The target is a PPC domain-containing protein from Desulfurococcaceae.

Target sequence: MKAVPLRIGEGGVVHAEIERAVASNGLKGGFITGIGGLSEADIGFYNPATREYAREHLEAGGEVIEVASLQGNYLITADGSVSVHLHIVAGLKGRVVAGHLLHGVVKPFLEVFLVETGGEVSEVFTHRAGRIR

Starting nanobody, numbered sequentially along the chain: QVQLVESGGGLVQAGGSLRLSCAASESISSMLSVGWFRQAPGPEREFVATIVMRSGRTYYRNSVKGRFTISRDNAKNTVYLQMNNMKPEDTAVYYCAALALVPGSPDDVRIYWGQGTQVTVSS

Co-folded model of the target and the binder:
């Protein structure tokens, strides 16, 4: 089991920086954990009746969205691209918001570990790996 | 499938200016963000600038703040990078990247990359 540390700097887009690091390190699938800060985020709440996300947008203003937990997984899809699936628990101005992280911009930094378990993630998480429902 | 085409690269003298364009095949207003990365020989691709579509906020790598400006034109489905006071260390292939949700796959955020445009700053 291989763990790659990743420090995402201010202004970095979380999904883009993770995808880049997965690709540049040749990682094939595994899980993600991290802590840090965001300047803004879109957090989704899946509605199975509509099959859509309700979204909450957070903006830090002059403060920081405190990421108490960033958790997720990554895999390589059938077309060779990286799929990154993230959930977050974050605090801002006395509120706690938790849900699917759809988009986030880092401030001042986000400290992440990418843990490789291997290509079997694509064989288990088939919904994401090959568009099988 | 989102397709992105960069243009506006070329050779410029140190201190000069260039404007890059990134034309998208779909509406940029429906994307999460659009930004620019660059890759010089050797080091990995690095973040340069991004614009978040929902908020309109812009973010920059520290080394380009005050010199580069990212902007958008929703009517033309185009994002721009205005690069002023350019330095030799800005020499790189510049890539446009867009983050978008995958229709019908609510747990997927996908990154689409352009093919890149070369920018060379002579000293």
């Amino acid at each position: 089991m291989k763990a790659v540390p990743l420090r995402i700097g201010e202004g970095g887009v979380v999904h883009a920086e993770i995808e880049r690091a997965v690709a540049s390190n040749g990682l094939k699938g595994g899980f993600i954990t991290g802590i840090g800060g965001l300047s803004e985020a879109d957090i989704g709440f899946y509605n199975p009746a509509t099959r859509e996300y309700a979204r909450e947008h957070l903006e830090a203003g002059g403060e920081v969205i405190e990421v108490a937990s960033l958790q997720g997984n990554y895999l390589i899809t059938a077309d060779g691209s990286v799929s990154v699936h993230l959930h977050i628990v974050a605090g801002l101005k006395g509120r706690v918001v938790a849900g699917h992280l759809l988009h986030g911009v880092v401030k001042p930094f986000l400290e992440v570990f990418l843990v490789e378990t291997g290509g079997e993630v694509s064989e288990v998480f088939t919904h994401r790996a090959g568009r099988i429902r | 499938q989102v397709q992105l085409v960069e243009s506006g690269g070329g050779l410029v003298q140190a201190g000069g200016s260039l404007r890059l364009s990134c034309a998208a095949s779909e509406s940029i207003s429906s994307m999460l963000s659009v930004g620019w990365f660059r890759q010089a020989p050797g080091p990995e691709r690095e973040f340069v600038a991004t614009i978040v579509m929902r908020s309109g906020r812009t973010y920059y790598r520290n080394s380009v703040k005050g010199r580069f400006t990212i902007s958008r034109d929703n009517a033309k489905n185009t994002v721009y990078l205005q690069m002023n006071n350019m330095k030799p260390e800005d020499t790189a292939v510049y890539y446009c990247a867009a983050l978008a949700l995958v229709p019908g796959s609510p747990d997927d955020v996908r990154i689409y990359w352009g093919q890149g445009t070369q920018v060379t700053v002579s000293s």

Every structure and binding outcome described here is a computational prediction, not a measurement.

The first candidate carries R110K in CDR3 and, computationally, binds comparably to the starting nanobody. Arg110 only grazes target Ser81, and lysine does the same. Both side chains are long and positively charged, and the guanidinium group of arginine appears to offer nothing special here. The mutation is not kept, and the starting nanobody remains the parent sequence from which the next candidate is made.

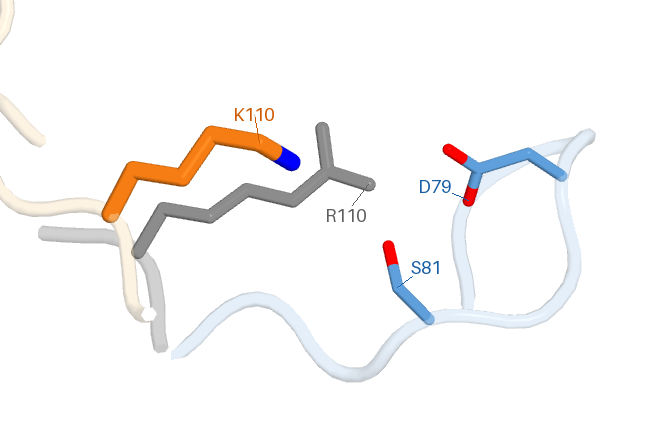
R110K is shown near target Asp79 and Ser81, with the old side chain in gray, the new one in orange and target residues in blue. Each close-up shows one of several predicted models, with close polar atoms joined by dashes; only those that persist from model to model count as bonds in the text.

The CDR3 mutation L101S is predicted to be unfavorable for binding. Leu101 makes light contact with target Arg55 and Leu102, whereas the short, polar serine has no lasting partner. Nearby, binder Val109 also stops packing against target Leu102. The leucine may therefore help to support the loop against this hydrophobic spot, despite its limited direct contact. The parent sequence is retained.

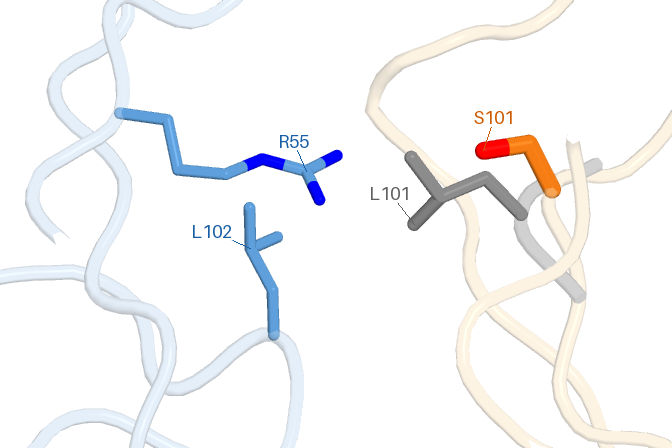
L101S is shown with target Arg55 and Leu102.

Taken alone, the CDR3 variant D107Y is expected to bind about as tightly as the parent sequence. Asp107 brushes target Tyr53, His85, His100, His127 and Arg128. Tyrosine settles against His85 and His100 and forms a backbone hydrogen bond with the latter. These firmer contacts bring no predicted advantage, for reasons the contacts do not reveal, and Asp107 stays.

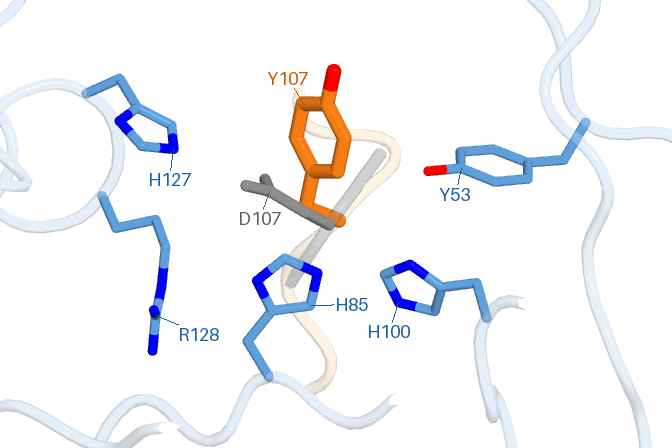
D107Y is shown among target Tyr53, His85, His100, His127 and Arg128.

The candidate bearing L32S in CDR1 and L101Q in CDR3 is modelled to engage the target less tightly than the parent sequence does. Ser32 still lies against target His103, as leucine does. Gln101 replaces glancing contacts with target Arg55 and Leu102 by a hydrogen bond to Arg55, and binder Ile111 gains contact with target His15. Losing two hydrophobic side chains may cost more than these additions return, although the share of each mutation is unknown. Neither is kept.

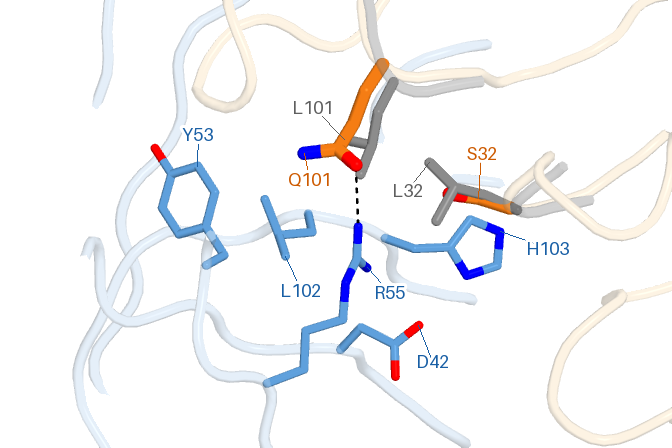
L32S and L101Q are shown with target Asp42, Tyr53, Arg55, Leu102 and His103.

V52T, in CDR2, gives a worse predicted binder. Val52 rests against target Glu40 and His103. Threonine, which has nearly the same shape, preserves both contacts and adds a hydrogen bond to Glu40, while binder Asp107 gains one to target His127. A plausible explanation is that this site prefers a nonpolar group, since a hydroxyl must give up water to enter an interface and a new hydrogen bond does not always repay that cost. Val52 is retained.

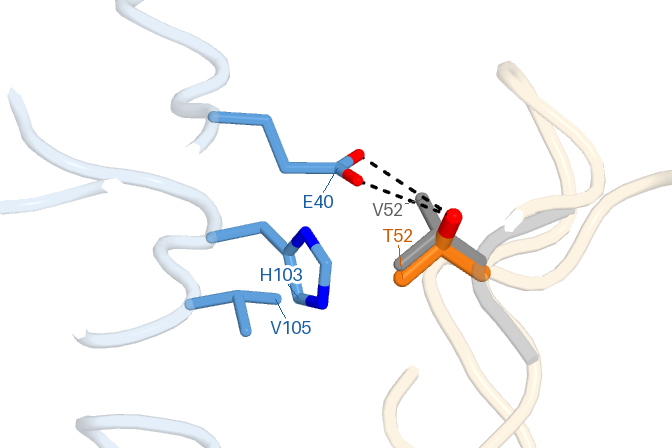
V52T is shown beside target Glu40, His103 and Val105.

The candidate bearing L99F in CDR3 underperforms the parent sequence in predicted binding. Leu99 sits against target Val13, His15 and His103. Phenylalanine exchanges the His15 contact for Ala16, and binder Val52 loses its contact with target His103. Farther along CDR3, Asp107 gains a salt bridge to target Arg131, and Val109 and Arg110 gain hydrogen bonds to target Arg133 and Ile132, respectively. The rigid ring may disturb the fit around the two histidines enough to outweigh these polar gains. The mutation is dropped.

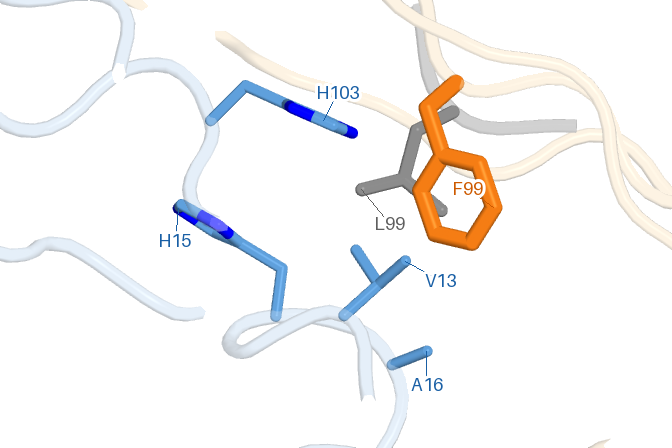
L99F is shown with target Val13, His15, Ala16 and His103.

Computationally, the candidate carrying P106T in CDR3 binds more favorably than the parent sequence. Pro106 contacts target Tyr46 and Tyr53 and makes a backbone hydrogen bond with Tyr53. Threonine instead lies against target Glu52 and Tyr53 and hydrogen-bonds to the Tyr53 backbone. Its neighbor Asp107 gains a backbone hydrogen bond to target His100. Removing the proline ring probably frees the loop to adopt a better-fitting shape. This candidate becomes the parent sequence.

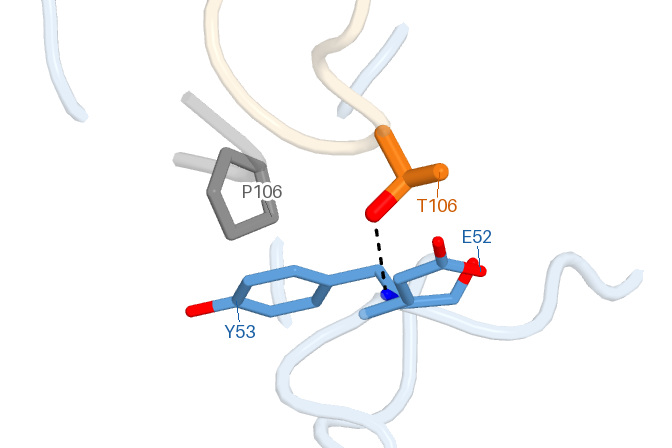
P106T is shown near target Glu52 and Tyr53, with the old binder superimposed on the new pose.

Together, the CDR2 mutations R54D and S55E have an unfavorable effect on computed binding. Arg54 forms a salt bridge with target Asp42 and leans on His57, although it lies close to the like charge of target Arg55. Asp54 keeps only a faint contact with His57. Ser55 hydrogen-bonds to target Glu40, whereas Glu55 finds no stable partner. Binder Arg57 gains a salt bridge to target Glu40 and packing against Glu59. Two added carboxylates probably suit this acidic patch poorly, but their effects cannot be separated. Both mutations are discarded.

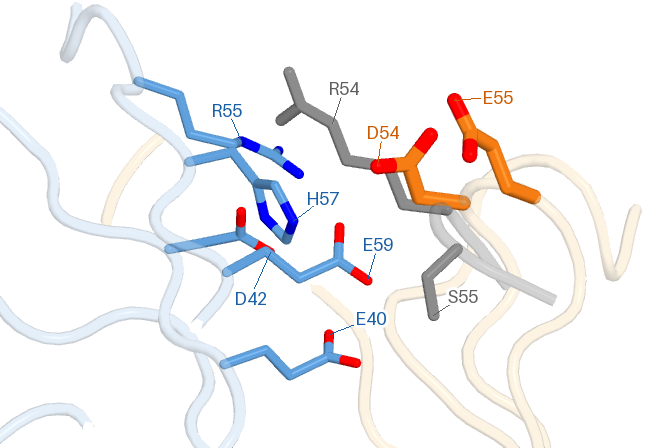
R54D and S55E are shown with target Glu40, Asp42, Arg55, His57 and Glu59.

As a single change, L32F in CDR1 is expected to make the nanobody bind more tightly than the parent sequence. Leu32 packs only against target His103, while phenylalanine also reaches target Asp42, Arg55 and Leu102. Binder Arg54 no longer sits close to the positive charge of target Arg55, though binder Asp107 loses its packing against target His100. The broad aromatic ring appears to cover surface that leucine leaves open. L32F joins P106T in the parent sequence.

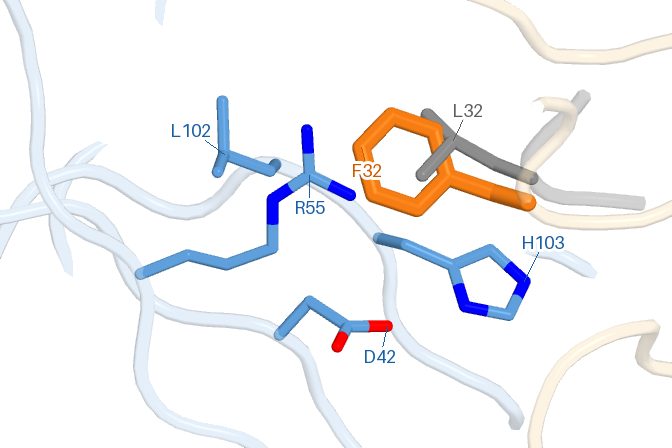
L32F is shown with target Asp42, Arg55, Leu102 and His103.

The candidate bearing D107T is predicted to engage the target as tightly as the parent sequence does. Threonine keeps the aspartate's contact with target Tyr53 and its backbone hydrogen bond to target His100, and adds packing against His100. Binder Tyr59 also gains packing against target Glu40. Taken with the tyrosine variant, this suggests that position 107 tolerates varied side chains and does not need a negative charge. The parent sequence is unchanged.

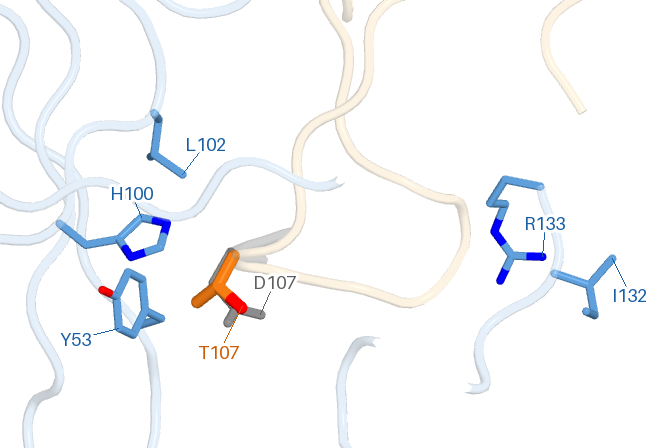
D107T is shown among target Tyr53, His100, Leu102, Ile132 and Arg133.

Combining D108E and I111T in CDR3 gives a better predicted binder. Asp108 has no persistent target contact, but the longer glutamate hydrogen-bonds to target Ser83. Ile111 lies against target His15, Ala16 and Glu19. Threonine keeps the Ala16 contact and hydrogen-bonds to Glu19 through both backbone and side chain, a reasonable match for a carboxylate. Binder Tyr59, Leu99 and Asp107 gain packing against target Ser39, Val13 and His100, respectively, while binder Thr106 loses its packing against target Tyr53. Neither mutation can be credited alone, and both enter the parent sequence.

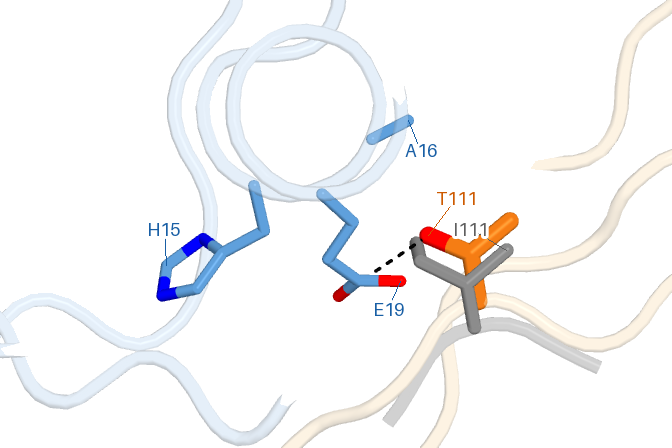
I111T is shown beside target His15, Ala16 and Glu19.

The candidate bearing V109Y in CDR3 falls far short of the parent sequence in modelled binding. Val109 fits against target His15 and Leu102. Tyrosine keeps the Leu102 contact and hydrogen-bonds to target Arg55, but it leaves His15, and binder Leu99 loses contact with target Val13. The site seems to suit a compact hydrophobic side chain, with the long phenol group disrupting the packing around it. Val109 is retained.

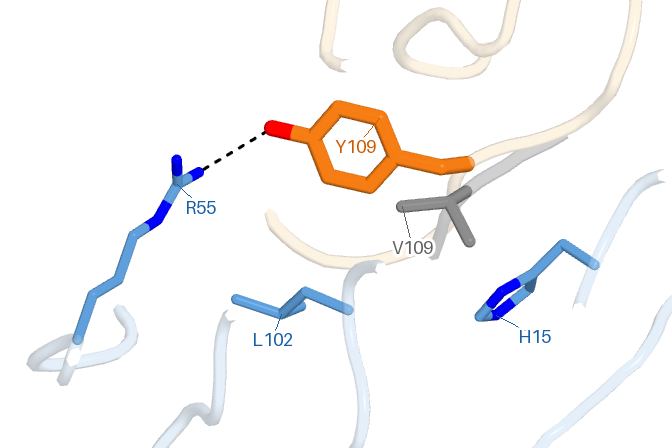
V109Y is shown with target His15, Arg55 and Leu102.

Computationally, the candidate carrying V52H in CDR2 and T111F in CDR3 binds far less favorably than the parent sequence. His52 touches target Val105 in place of Glu40 and His103. Phe111 remains against target Ala16 but loses the hydrogen bonds to Glu19. Binder Ser33 and Phe47 lose packing against target His103 and Gly11, and binder Tyr59 loses its hydrogen bond to target Ser39, although binder Thr106 regains its contacts with target Tyr53. Either mutation could account for the decline, and neither is kept.

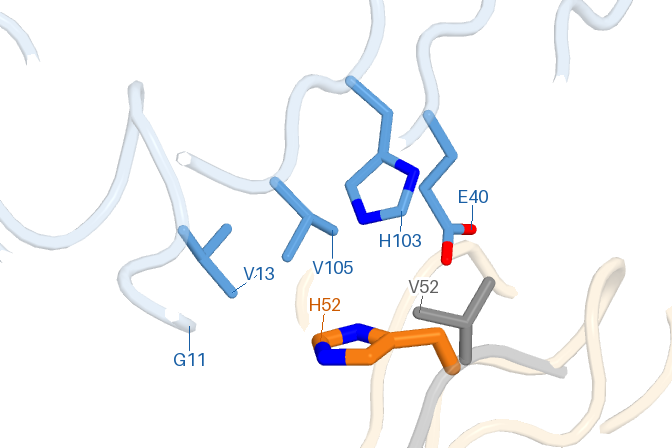
V52H is shown among target Gly11, Val13, Glu40, His103 and Val105.

V52W on its own is predicted to be strongly unfavorable for binding. Tryptophan keeps the valine's contacts with target Glu40 and His103 and spreads onto Ala41, Asp42, His57, Gly104 and Val105. Binder Thr50 gains contact with target Val13, and binder Arg54 hydrogen-bonds to target His57. However, binder Phe32 loses target Asp42, and binder Tyr59 loses both its contact with target Gly11 and its hydrogen bond to Ser39. The bulky indole probably makes room for itself at the expense of well-placed neighbors. Val52 stays.

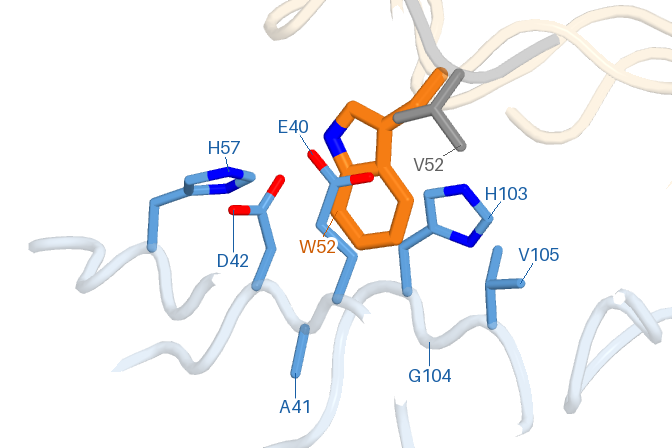
V52W is shown with target Glu40, Ala41, Asp42, His57, His103, Gly104 and Val105.

Taken alone, the E108Q variant is expected to bind about as tightly as the parent sequence. Glutamine gives up the hydrogen bond to target Ser83 and only skims target His127 and Arg128. Neither that bond nor the negative charge therefore seems essential. This points toward I111T as the more important part of the earlier pair, although no candidate tests it alone. Glu108 is retained.

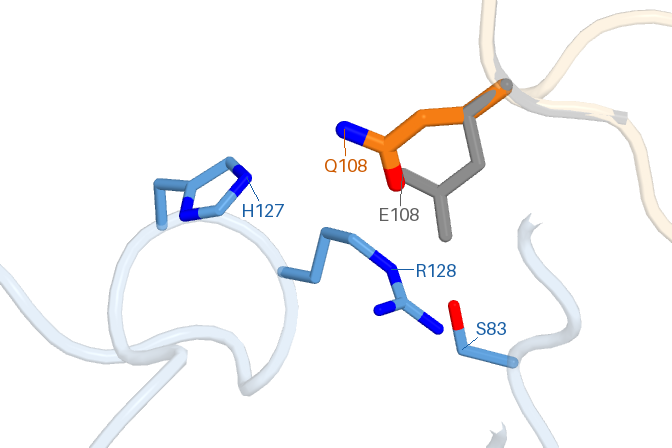
E108Q is shown near target Ser83, His127 and Arg128.

The candidate bearing R110H and T111W is modelled to engage the target less tightly than the parent sequence does. His110 trades the arginine's contact with target Ser81 for a hydrogen bond to Glu19 and packing against Arg133. Trp111 keeps the contact with target Ala16 and the backbone hydrogen bond to Glu19, but loses the side-chain bond. Binder Val52 shifts from target His103 to Val105, and binder Ser33 and Phe47 lose packing against target His103 and Gly11. New contacts from binder Val102 and Glu108 to target Arg133 and Arg131 apparently do not compensate. The cause cannot be assigned to one mutation, and both are dropped.

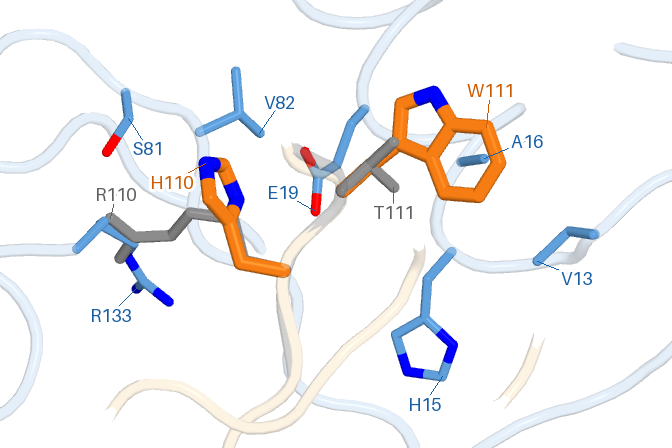
R110H and T111W are shown with target Val13, His15, Ala16, Glu19, Ser81, Val82 and Arg133.

R54K, in CDR2, brings essentially no change in predicted binding. In the current parent sequence, Arg54 rests against target His57 without its earlier salt bridge to Asp42, and lysine makes the same contact. Either long, positively charged side chain appears adequate here. Arg54 is retained.

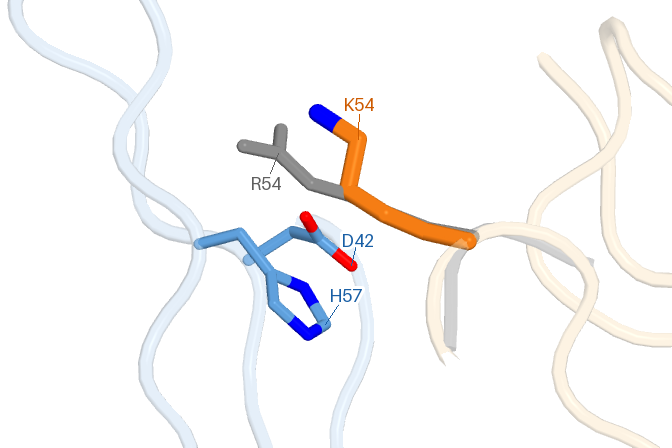
R54K is shown beside target Asp42 and His57.

The best design of the series carries L32F, P106T, D108E and I111T. It ranks far above the starting nanobody in predicted binding, and its interface is modelled with confidence.

Final sequence: QVQLVESGGGLVQAGGSLRLSCAASESISSMFSVGWFRQAPGPEREFVATIVMRSGRTYYRNSVKGRFTISRDNAKNTVYLQMNNMKPEDTAVYYCAALALVPGSTDEVRTYWGQGTQVTVSS

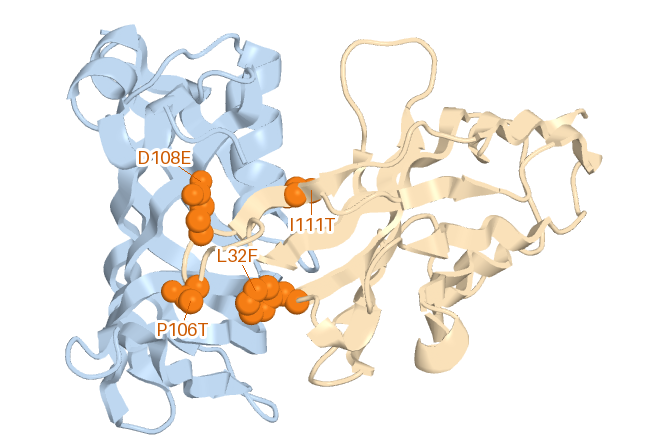
The final complex is shown with the target in pale blue, the binder in pale orange and the side chains that differ from the start as orange spheres.

The predictions favor a binder that covers target Val13, His15, Leu102 and His103 with closely fitted hydrophobic side chains: an aromatic ring at position 32, leucine at 99 and compact valines at 52 and 109, with Leu101 as a likely support. Polar contacts surround this core. Binder Ser33 hydrogen-bonds to target His103, binder Ser55 and Tyr59 hydrogen-bond to target Glu40, and binder Arg57 pairs with target Glu59. In CDR3, threonine is favored over proline at 106, and a small hydroxyl-bearing residue at 111 appears to suit target Glu19. Positions 107 and 108 allow some variety, and lysine can stand in for arginine at 54 or 110.

The predictions disfavor aromatic rings at binder positions 52, 99 and 109, and polar replacements for Val52 or Leu101. Acidic residues at 54 and 55 and large rings at 111 also appear unfavorable, though that evidence comes only from paired mutations. Added contacts alone do not improve predicted binding, and the favored designs preserve the fit around target His15, Glu40 and His103.